Redesigning a helical minibinder against a NUDIX hydrolase from a Spirochaetota bacterium

The most distinctive residue of this site is a phenylalanine on a target helix that otherwise presents mostly charged side chains. Around it lie many glutamates, a few basic residues and, on a neighbouring loop, a small nonpolar patch. A binder here has to satisfy a greasy centre and an acidic surround at once. The target is a NUDIX hydrolase, and the binder is an 85-residue helical minibinder.

Target sequence: MRFELSHKKIRIRVAGLVVEENKILMIAHKKGGEIYWLLPGGGVEYQESLDEALKREFFEELGLAVEVGDIALIADSIEPHGKRHIINIVFWCYLLNKSIRLGDEKILYDFSFKPVSELADIVMYPPLNEYIIQLLQNKNERIYKGSLWIP

Starting binder sequence: QKSRSSARRRRLRRLAAFLLRMARRLMSKIANLEAELNPIRARSPGSEDDDDEAKRLKQRIKRLEKRAERVIEMLLSVIKDLRHH

Co-folded model of the target and the binder:
């Protein structure tokens, strides 16, 4: 029991889907010279509810206050033979302010409101591109999207 | 125009509530970290700067204090907007 707990952990990541004028709010991470885009969000901390975690992450990353709506989708990120096992829970989110201020995290590189029309061409982690496009077109009504992984 | 002004005021009230909740959460985190730091100070007065755990706690407290200051400044600005014409 102790050995299993110390080496393998399932993490919960919450993320927010903010749609404004047919654009999606995204952040960029830069790691190892590579830039990739994500929905704003992060890991849930011990004794923290999902909506508390998401509100905290939006404020820490972007200086944004949000209202958290319904779950938009759920997906697993399971790295084959790797260390990452993440349950991603994406919520609809609504901005209470619009004065964005990029946070202090080293990996946090940029932010943008990306046109939905460009979403298929963006390197996104996890690769939610198609699911978000389908969701915005009212296609594929299942909330649980299964497992995601980019080889 | 009047419905836009009313919607803006409602949004500002919700923003103020959000900022107040964030300030309370940050203050609670700071208090908890200070409670972790106090025993280290008591054991080694004046030498806490050399303790790795104490350094990490102090650094985190400082970052959280800066965030709390920004949150409070935003909250005061929102309250001012709600009270002025």

The phenylalanine is Phe59 of the target. Glu52, Lys55, Arg56 and Glu60 share its helical setting, Glu67 sits on a strand, and Glu45, Glu48, Ala65, Leu96, Asn97, Arg101 and Glu105 lie in loops. Two binder helices cover the site. In the starting model, Phe18, Leu19 and Met22 of helix 1 and Val71 and Met74 of helix 2 supply nonpolar contacts, while several arginines and a lysine pair with the glutamates. All structures and all effects on binding described here are computed, taken from a structure prediction model's assessment of the interface; none is measured. Each mutant is built on the template, meaning the best design so far, and compared with it.

1. The mutant carries L19Y, on helix 1 of the binder. The substitution is predicted to strengthen binding to the target, and it enters the template. Leu19 lies against the target's Phe59, and Tyr19 keeps that same contact. The likely reason is the aromatic ring, which offers Phe59 a larger flat surface than leucine does.

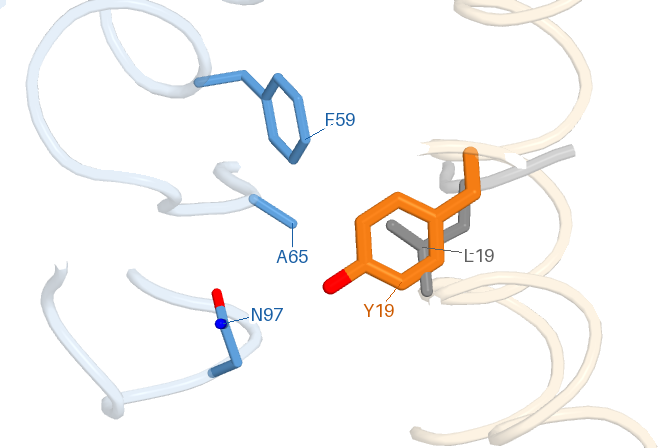
Close-up of L19Y, with the old side chain in gray, the new one in orange and target residues Phe59, Ala65 and Asn97 in blue. In every panel, a dashed line is a polar contact in that particular model; the text goes by what most predictions agree on, which may be fewer bonds.

2. R25W, on helix 1, appears detrimental to predicted binding, and the template stays as it was. In the template, Arg25 forms a salt bridge with the target's Glu52. Trp25 instead rests against the target's Arg56, which the binder's Met22 now also contacts. Tryptophan carries no charge, so the probable cost is the lost pairing with an acidic residue, with no polar contact in its place.

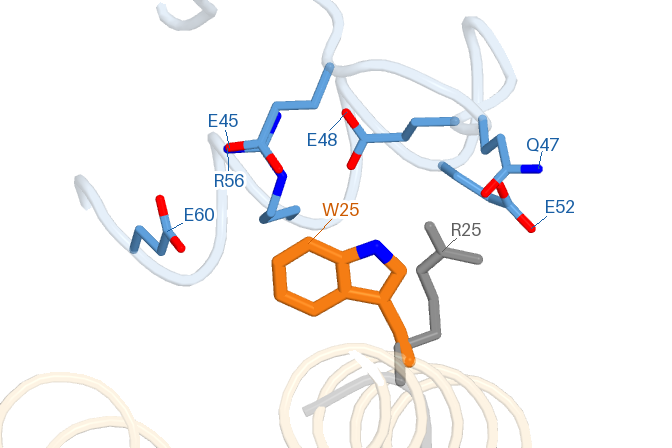
Close-up of R25W near target residues Glu48, Glu52 and Arg56.

3. After M22L, on helix 1, the predicted affinity for the target is about the same, and the substitution is not carried forward. Met22 sits against the target's Phe59. Leu22 does too, and also reaches Arg56, while the binder's Arg25 gains contact with Glu48. Both side chains are nonpolar and similar in size, which probably explains why the exchange matters so little.

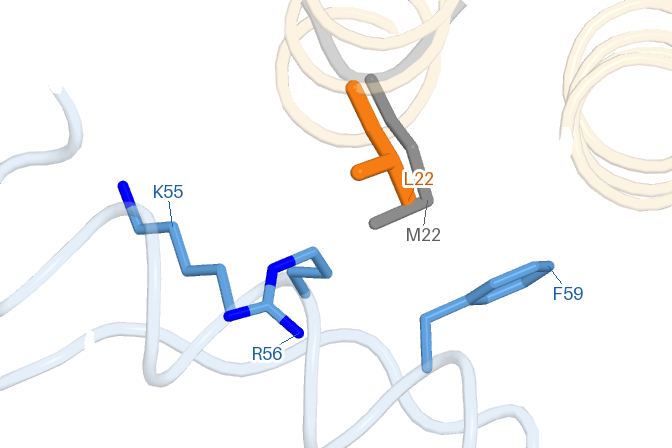
Close-up of M22L near target residues Lys55, Arg56 and Phe59.

4. Taken alone, the R70L variant, changed on helix 2, is predicted to bind the target about as tightly as the template, which is kept. Arg70 sits close to the target's Arg101, a pairing of like charges. Leu70 removes that clash and lies against Phe59 instead, though the binder's Arg14 loses its packing against Glu67. On contacts alone one might expect a gain, and they do not explain why none is predicted.

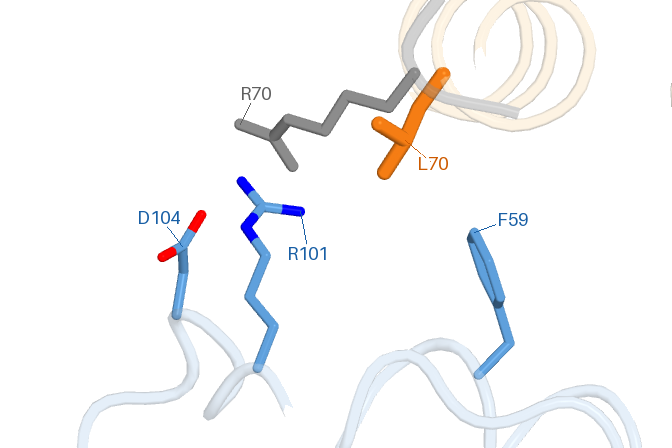
Close-up of R70L near target residues Phe59, Arg101 and Asp104.

5. This mutant combines R14K, L15M and L26Y, all on helix 1. Predicted affinity for the target: improved, and all three enter the template. Lys14 keeps Arg14's salt bridge with the target's Glu67 but gives up contact with Leu96. Met15 holds the same neighbours as Leu15, Leu96 and Asn97. Leu26 has no lasting target contact, whereas Tyr26 hydrogen-bonds to Glu60. Nearby, Met22 shifts from Phe59 to Arg56, and Arg25 gains a salt bridge with Glu48. The new hydrogen bond is the clearest addition and may contribute, but the three substitutions came together and none can be credited separately.

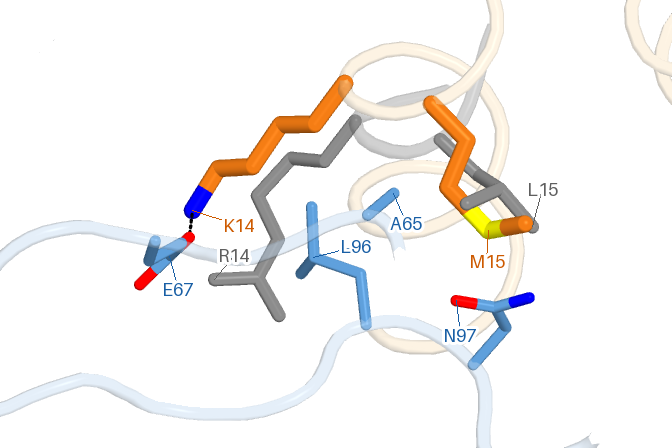
Close-up of R14K and L15M near target residues Ala65, Glu67, Leu96 and Asn97.

6. F18H, on helix 1, is predicted to weaken binding to the target, and the template is unchanged. Phe18 fills a pocket of contacts with the target's Lys55, Phe59 and Ala65, of which His18 keeps only Lys55. Met22 regains Phe59, but Lys14 and Met15 lose packing against Glu67 and Asn97. Histidine is smaller and more polar than phenylalanine, which probably makes it a poor replacement against this nonpolar surface.

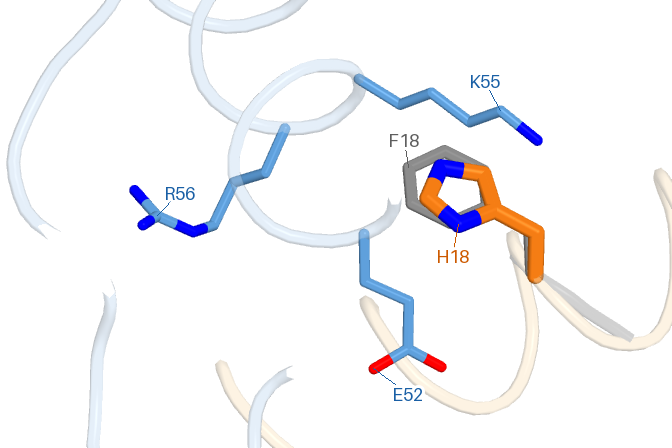
Close-up of F18H, with the old binder laid onto the new pose, near target residues Glu52, Lys55 and Arg56.

7. R25W, tried again on the current template, appears inconsequential for predicted binding and is not carried forward. Arg25 now pairs with the target's Glu48. Trp25 loses that salt bridge but hydrogen-bonds to Glu48 and lies against Glu45, Glu48 and Arg56. The binder's Arg21 also gains a salt bridge with Asp51, while Arg67 loses one with Asp104. Here, unlike in the earlier background, tryptophan retains a polar link to an acidic residue, which may be what offsets the missing charge.

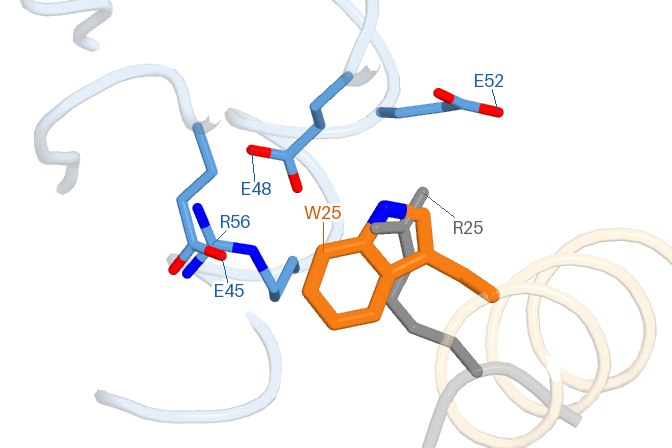
Close-up of R25W near target residues Glu45, Glu48, Glu52 and Arg56.

8. This mutant combines K14Y and R25Y on helix 1 with R70D on helix 2. After these substitutions, the predicted affinity for the target is far lower, and the template stands. Tyr14 touches the target's Glu67 and Leu96 and hydrogen-bonds to Lys55, but the salt bridge with Glu67 is gone. Tyr25 trades its salt bridge with Glu48 for a hydrogen bond to Glu45 and contact with Arg56. Asp70 makes only marginal contact with Arg101, despite their opposite charges. Losing positive charge opposite an acidic surface is a plausible cause, but the share of each substitution cannot be separated.

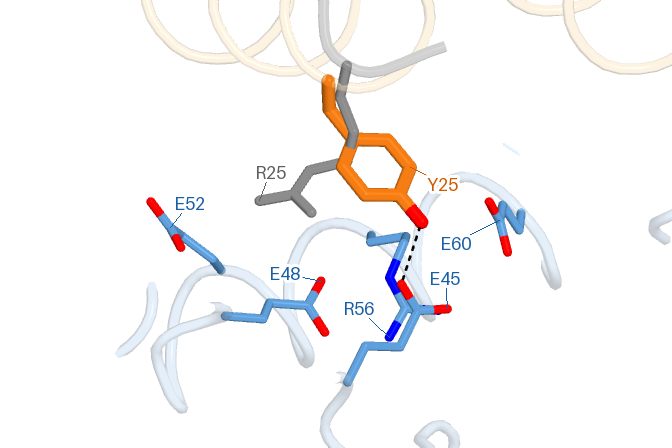
Close-up of R25Y near target residues Glu45, Glu48, Glu52, Arg56 and Glu60.

9. Taken alone, the R11M variant, changed near the start of helix 1, is predicted to bind the target less tightly than the template, which is retained. Arg11 lies against the target's Leu96 and its side chain hydrogen-bonds to that residue's backbone. Met11 keeps the packing and loses the hydrogen bond, and Tyr19 also loses contact with Ala65. The missing polar link is the likeliest reason, since the nonpolar contact with Leu96 survives.

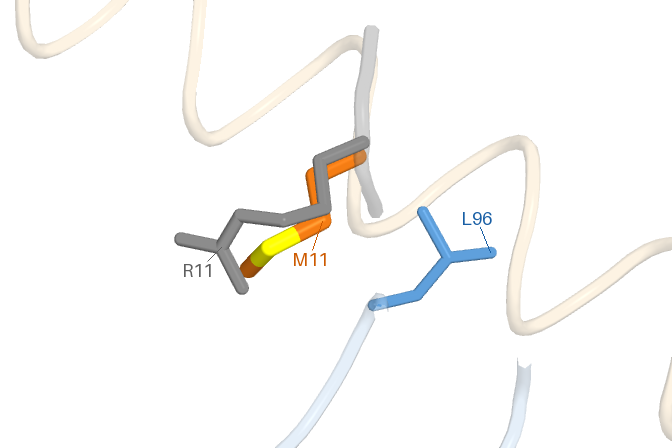
Close-up of R11M near target residue Leu96.

10. The mutant carries K14M, on helix 1. Predicted affinity for the target: worsened, by a large margin, so lysine stays in the template. Lys14 forms a salt bridge with the target's Glu67. Met14 still touches Glu67 and adds contact with Leu96, but cannot pair with the acid. Arg11 also loses its hydrogen bond to the backbone of Leu96, and Met15 its contact with Asn97. The loss of positive charge beside Glu67 probably outweighs the extra nonpolar contact.

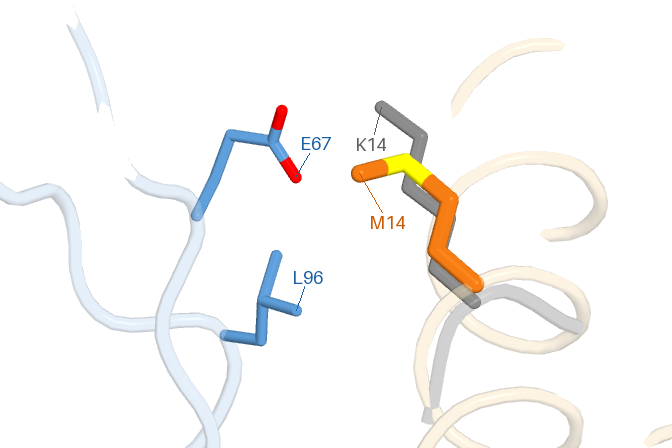
Close-up of K14M near target residues Glu67 and Leu96.

11. Y26R, on helix 1, is predicted to weaken binding to the target greatly, and the template keeps tyrosine. Tyr26 hydrogen-bonds to the target's Glu60; Arg26 forms a salt bridge with the same residue. Met22 moves from Arg56 back to Phe59, and the binder's Arg67 no longer packs against Glu60. A new salt bridge would normally look favourable, and the contacts do not account for so large a drop.

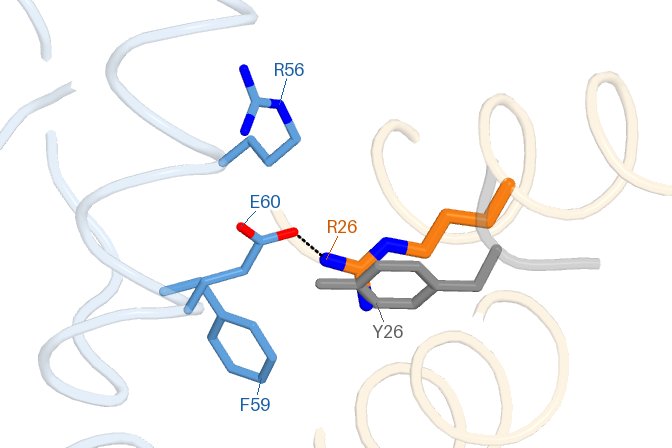
Close-up of Y26R near target residues Arg56, Phe59 and Glu60.

12. R67F, on helix 2, appears beneficial to predicted binding and enters the template. Arg67 lies against the target's Glu60 and forms salt bridges with Glu60, Asp104 and Glu105. Phe67 keeps only the packing against Glu60. Elsewhere, Lys14 gains contact with Leu96 and Arg63 a salt bridge with Glu105. The contacts alone do not explain a gain after three salt bridges are lost; perhaps a nonpolar side chain simply suits this spot better than a charged one.

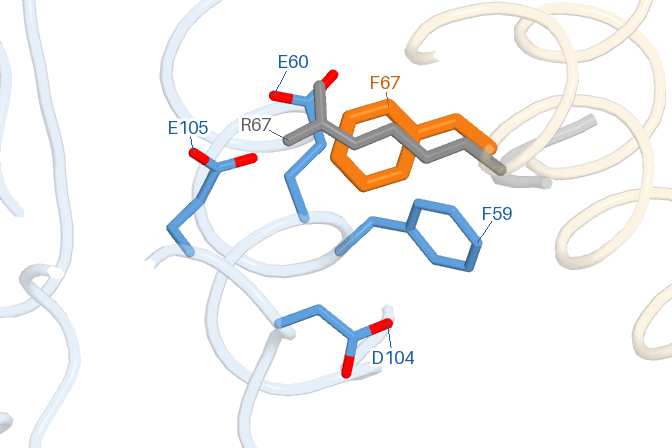
Close-up of R67F near target residues Phe59, Glu60, Asp104 and Glu105.

13. This mutant combines K14Y, M15R and Y26H, all on helix 1. After these substitutions, the predicted affinity for the target is far lower, and the template is unchanged. In the template, Lys14 pairs with the target's Glu67, Met15 lies against Leu96 and Asn97, and Tyr26 hydrogen-bonds to Glu60. For the mutant, the binder's placement on the target is too uncertain for any new contact to be read, so the result cannot be assigned to one substitution or given a structural reason.

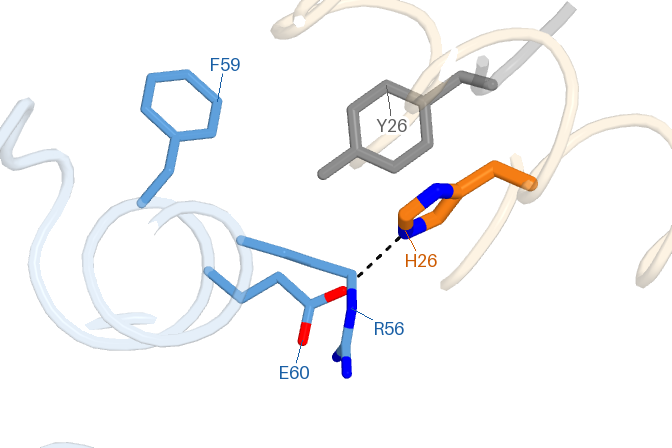
Close-up of Y26H near target residues Arg56, Phe59 and Glu60.

14. Taken alone, the R11Q variant, changed on helix 1, is predicted to bind the target less tightly than the template, which keeps arginine. Arg11 both packs against Leu96 of the target and hydrogen-bonds to its backbone; Gln11 retains only the packing. Glutamine is polar but shorter than arginine, which may be why the hydrogen bond is not kept.

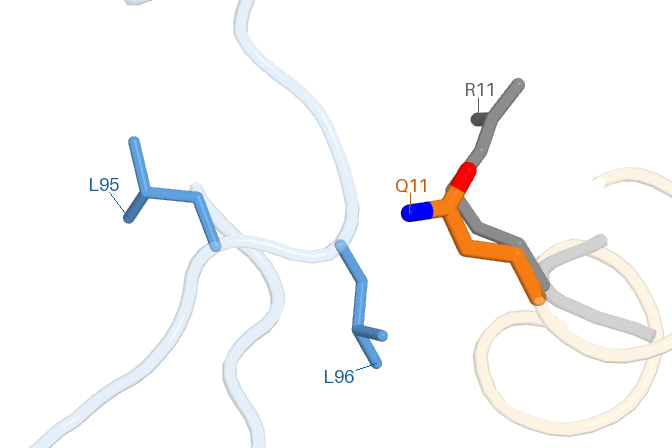
Close-up of R11Q near target residues Leu95 and Leu96.

15. The mutant carries R63Q, on helix 2. Predicted affinity for the target: maintained, and the substitution is not carried forward. Arg63 forms salt bridges with the target's Glu60 and Glu105, while Gln63 has only a fleeting contact with Glu105. The inference is that these two charge pairings add little to the predicted binding.

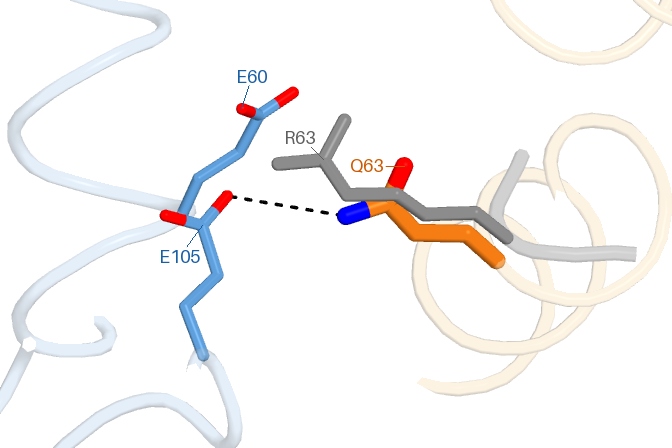
Close-up of R63Q near target residues Glu60 and Glu105.

16. F67L, on helix 2, is predicted to leave binding to the target about as it is, and phenylalanine stays. Phe67 and Leu67 both lie against the target's Glu60. With leucine, Lys14 loses contact with Leu96, Arg70 loses contact with Phe59, and Arg25 comes close to the like-charged Arg56. Since both side chains are nonpolar, an aromatic ring does not seem essential here.

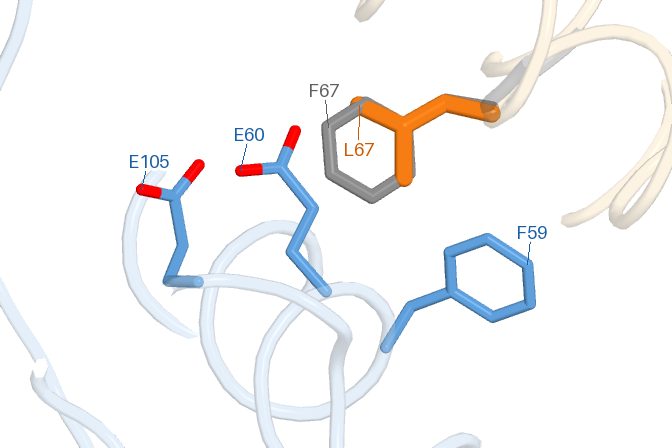
Close-up of F67L near target residues Phe59, Glu60 and Glu105.

The overall best is therefore the template that carries R14K, L15M, L19Y, L26Y and R67F. It is predicted to bind far better than the starting design, and its modelled interface is a confident one.

Final binder sequence: QKSRSSARRRRLRKMAAFYLRMARRYMSKIANLEAELNPIRARSPGSEDDDDEAKRLKQRIKRLEKFAERVIEMLLSVIKDLRHH

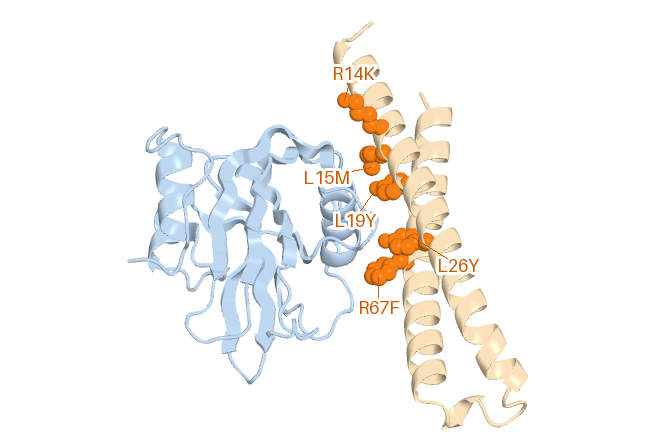
The whole final complex, with the target in pale blue, the binder in pale orange and the side chains that differ from the start as orange spheres.

What the predictions favor for this target is a nonpolar centre with well-placed polar contacts around it. Facing Phe59, Lys55 and Ala65, binder position 18 wants phenylalanine rather than histidine, and position 19 prefers tyrosine to leucine. Position 22 needs a nonpolar side chain, with methionine and leucine equally acceptable.

Along the Leu96 and Glu67 edge, position 11 calls for arginine, since both replacements lose the hydrogen bond to the backbone of Leu96 and are predicted to bind less well. Position 14 needs a positive charge for Glu67: methionine alone is strongly disfavored, and tyrosine appears only in combinations that fare badly. Methionine at 15 is compatible with the best design, but its own effect is untested.

Opposite Glu60, tyrosine at 26 is favored over arginine, though its advantage over the original leucine was seen only alongside other substitutions. Position 67 favors a nonpolar side chain, phenylalanine or leucine, over arginine.

Other charges are less decisive. Arginine at 25 is a sound choice near Glu48 and Glu52, but the penalty for tryptophan depends on the background. Arginine at 63 can become glutamine, and arginine at 70 can become leucine, without predicted loss. The things to avoid are removing the positive charge at 14, putting a polar side chain at 18, and assuming that every added salt bridge to a glutamate will help.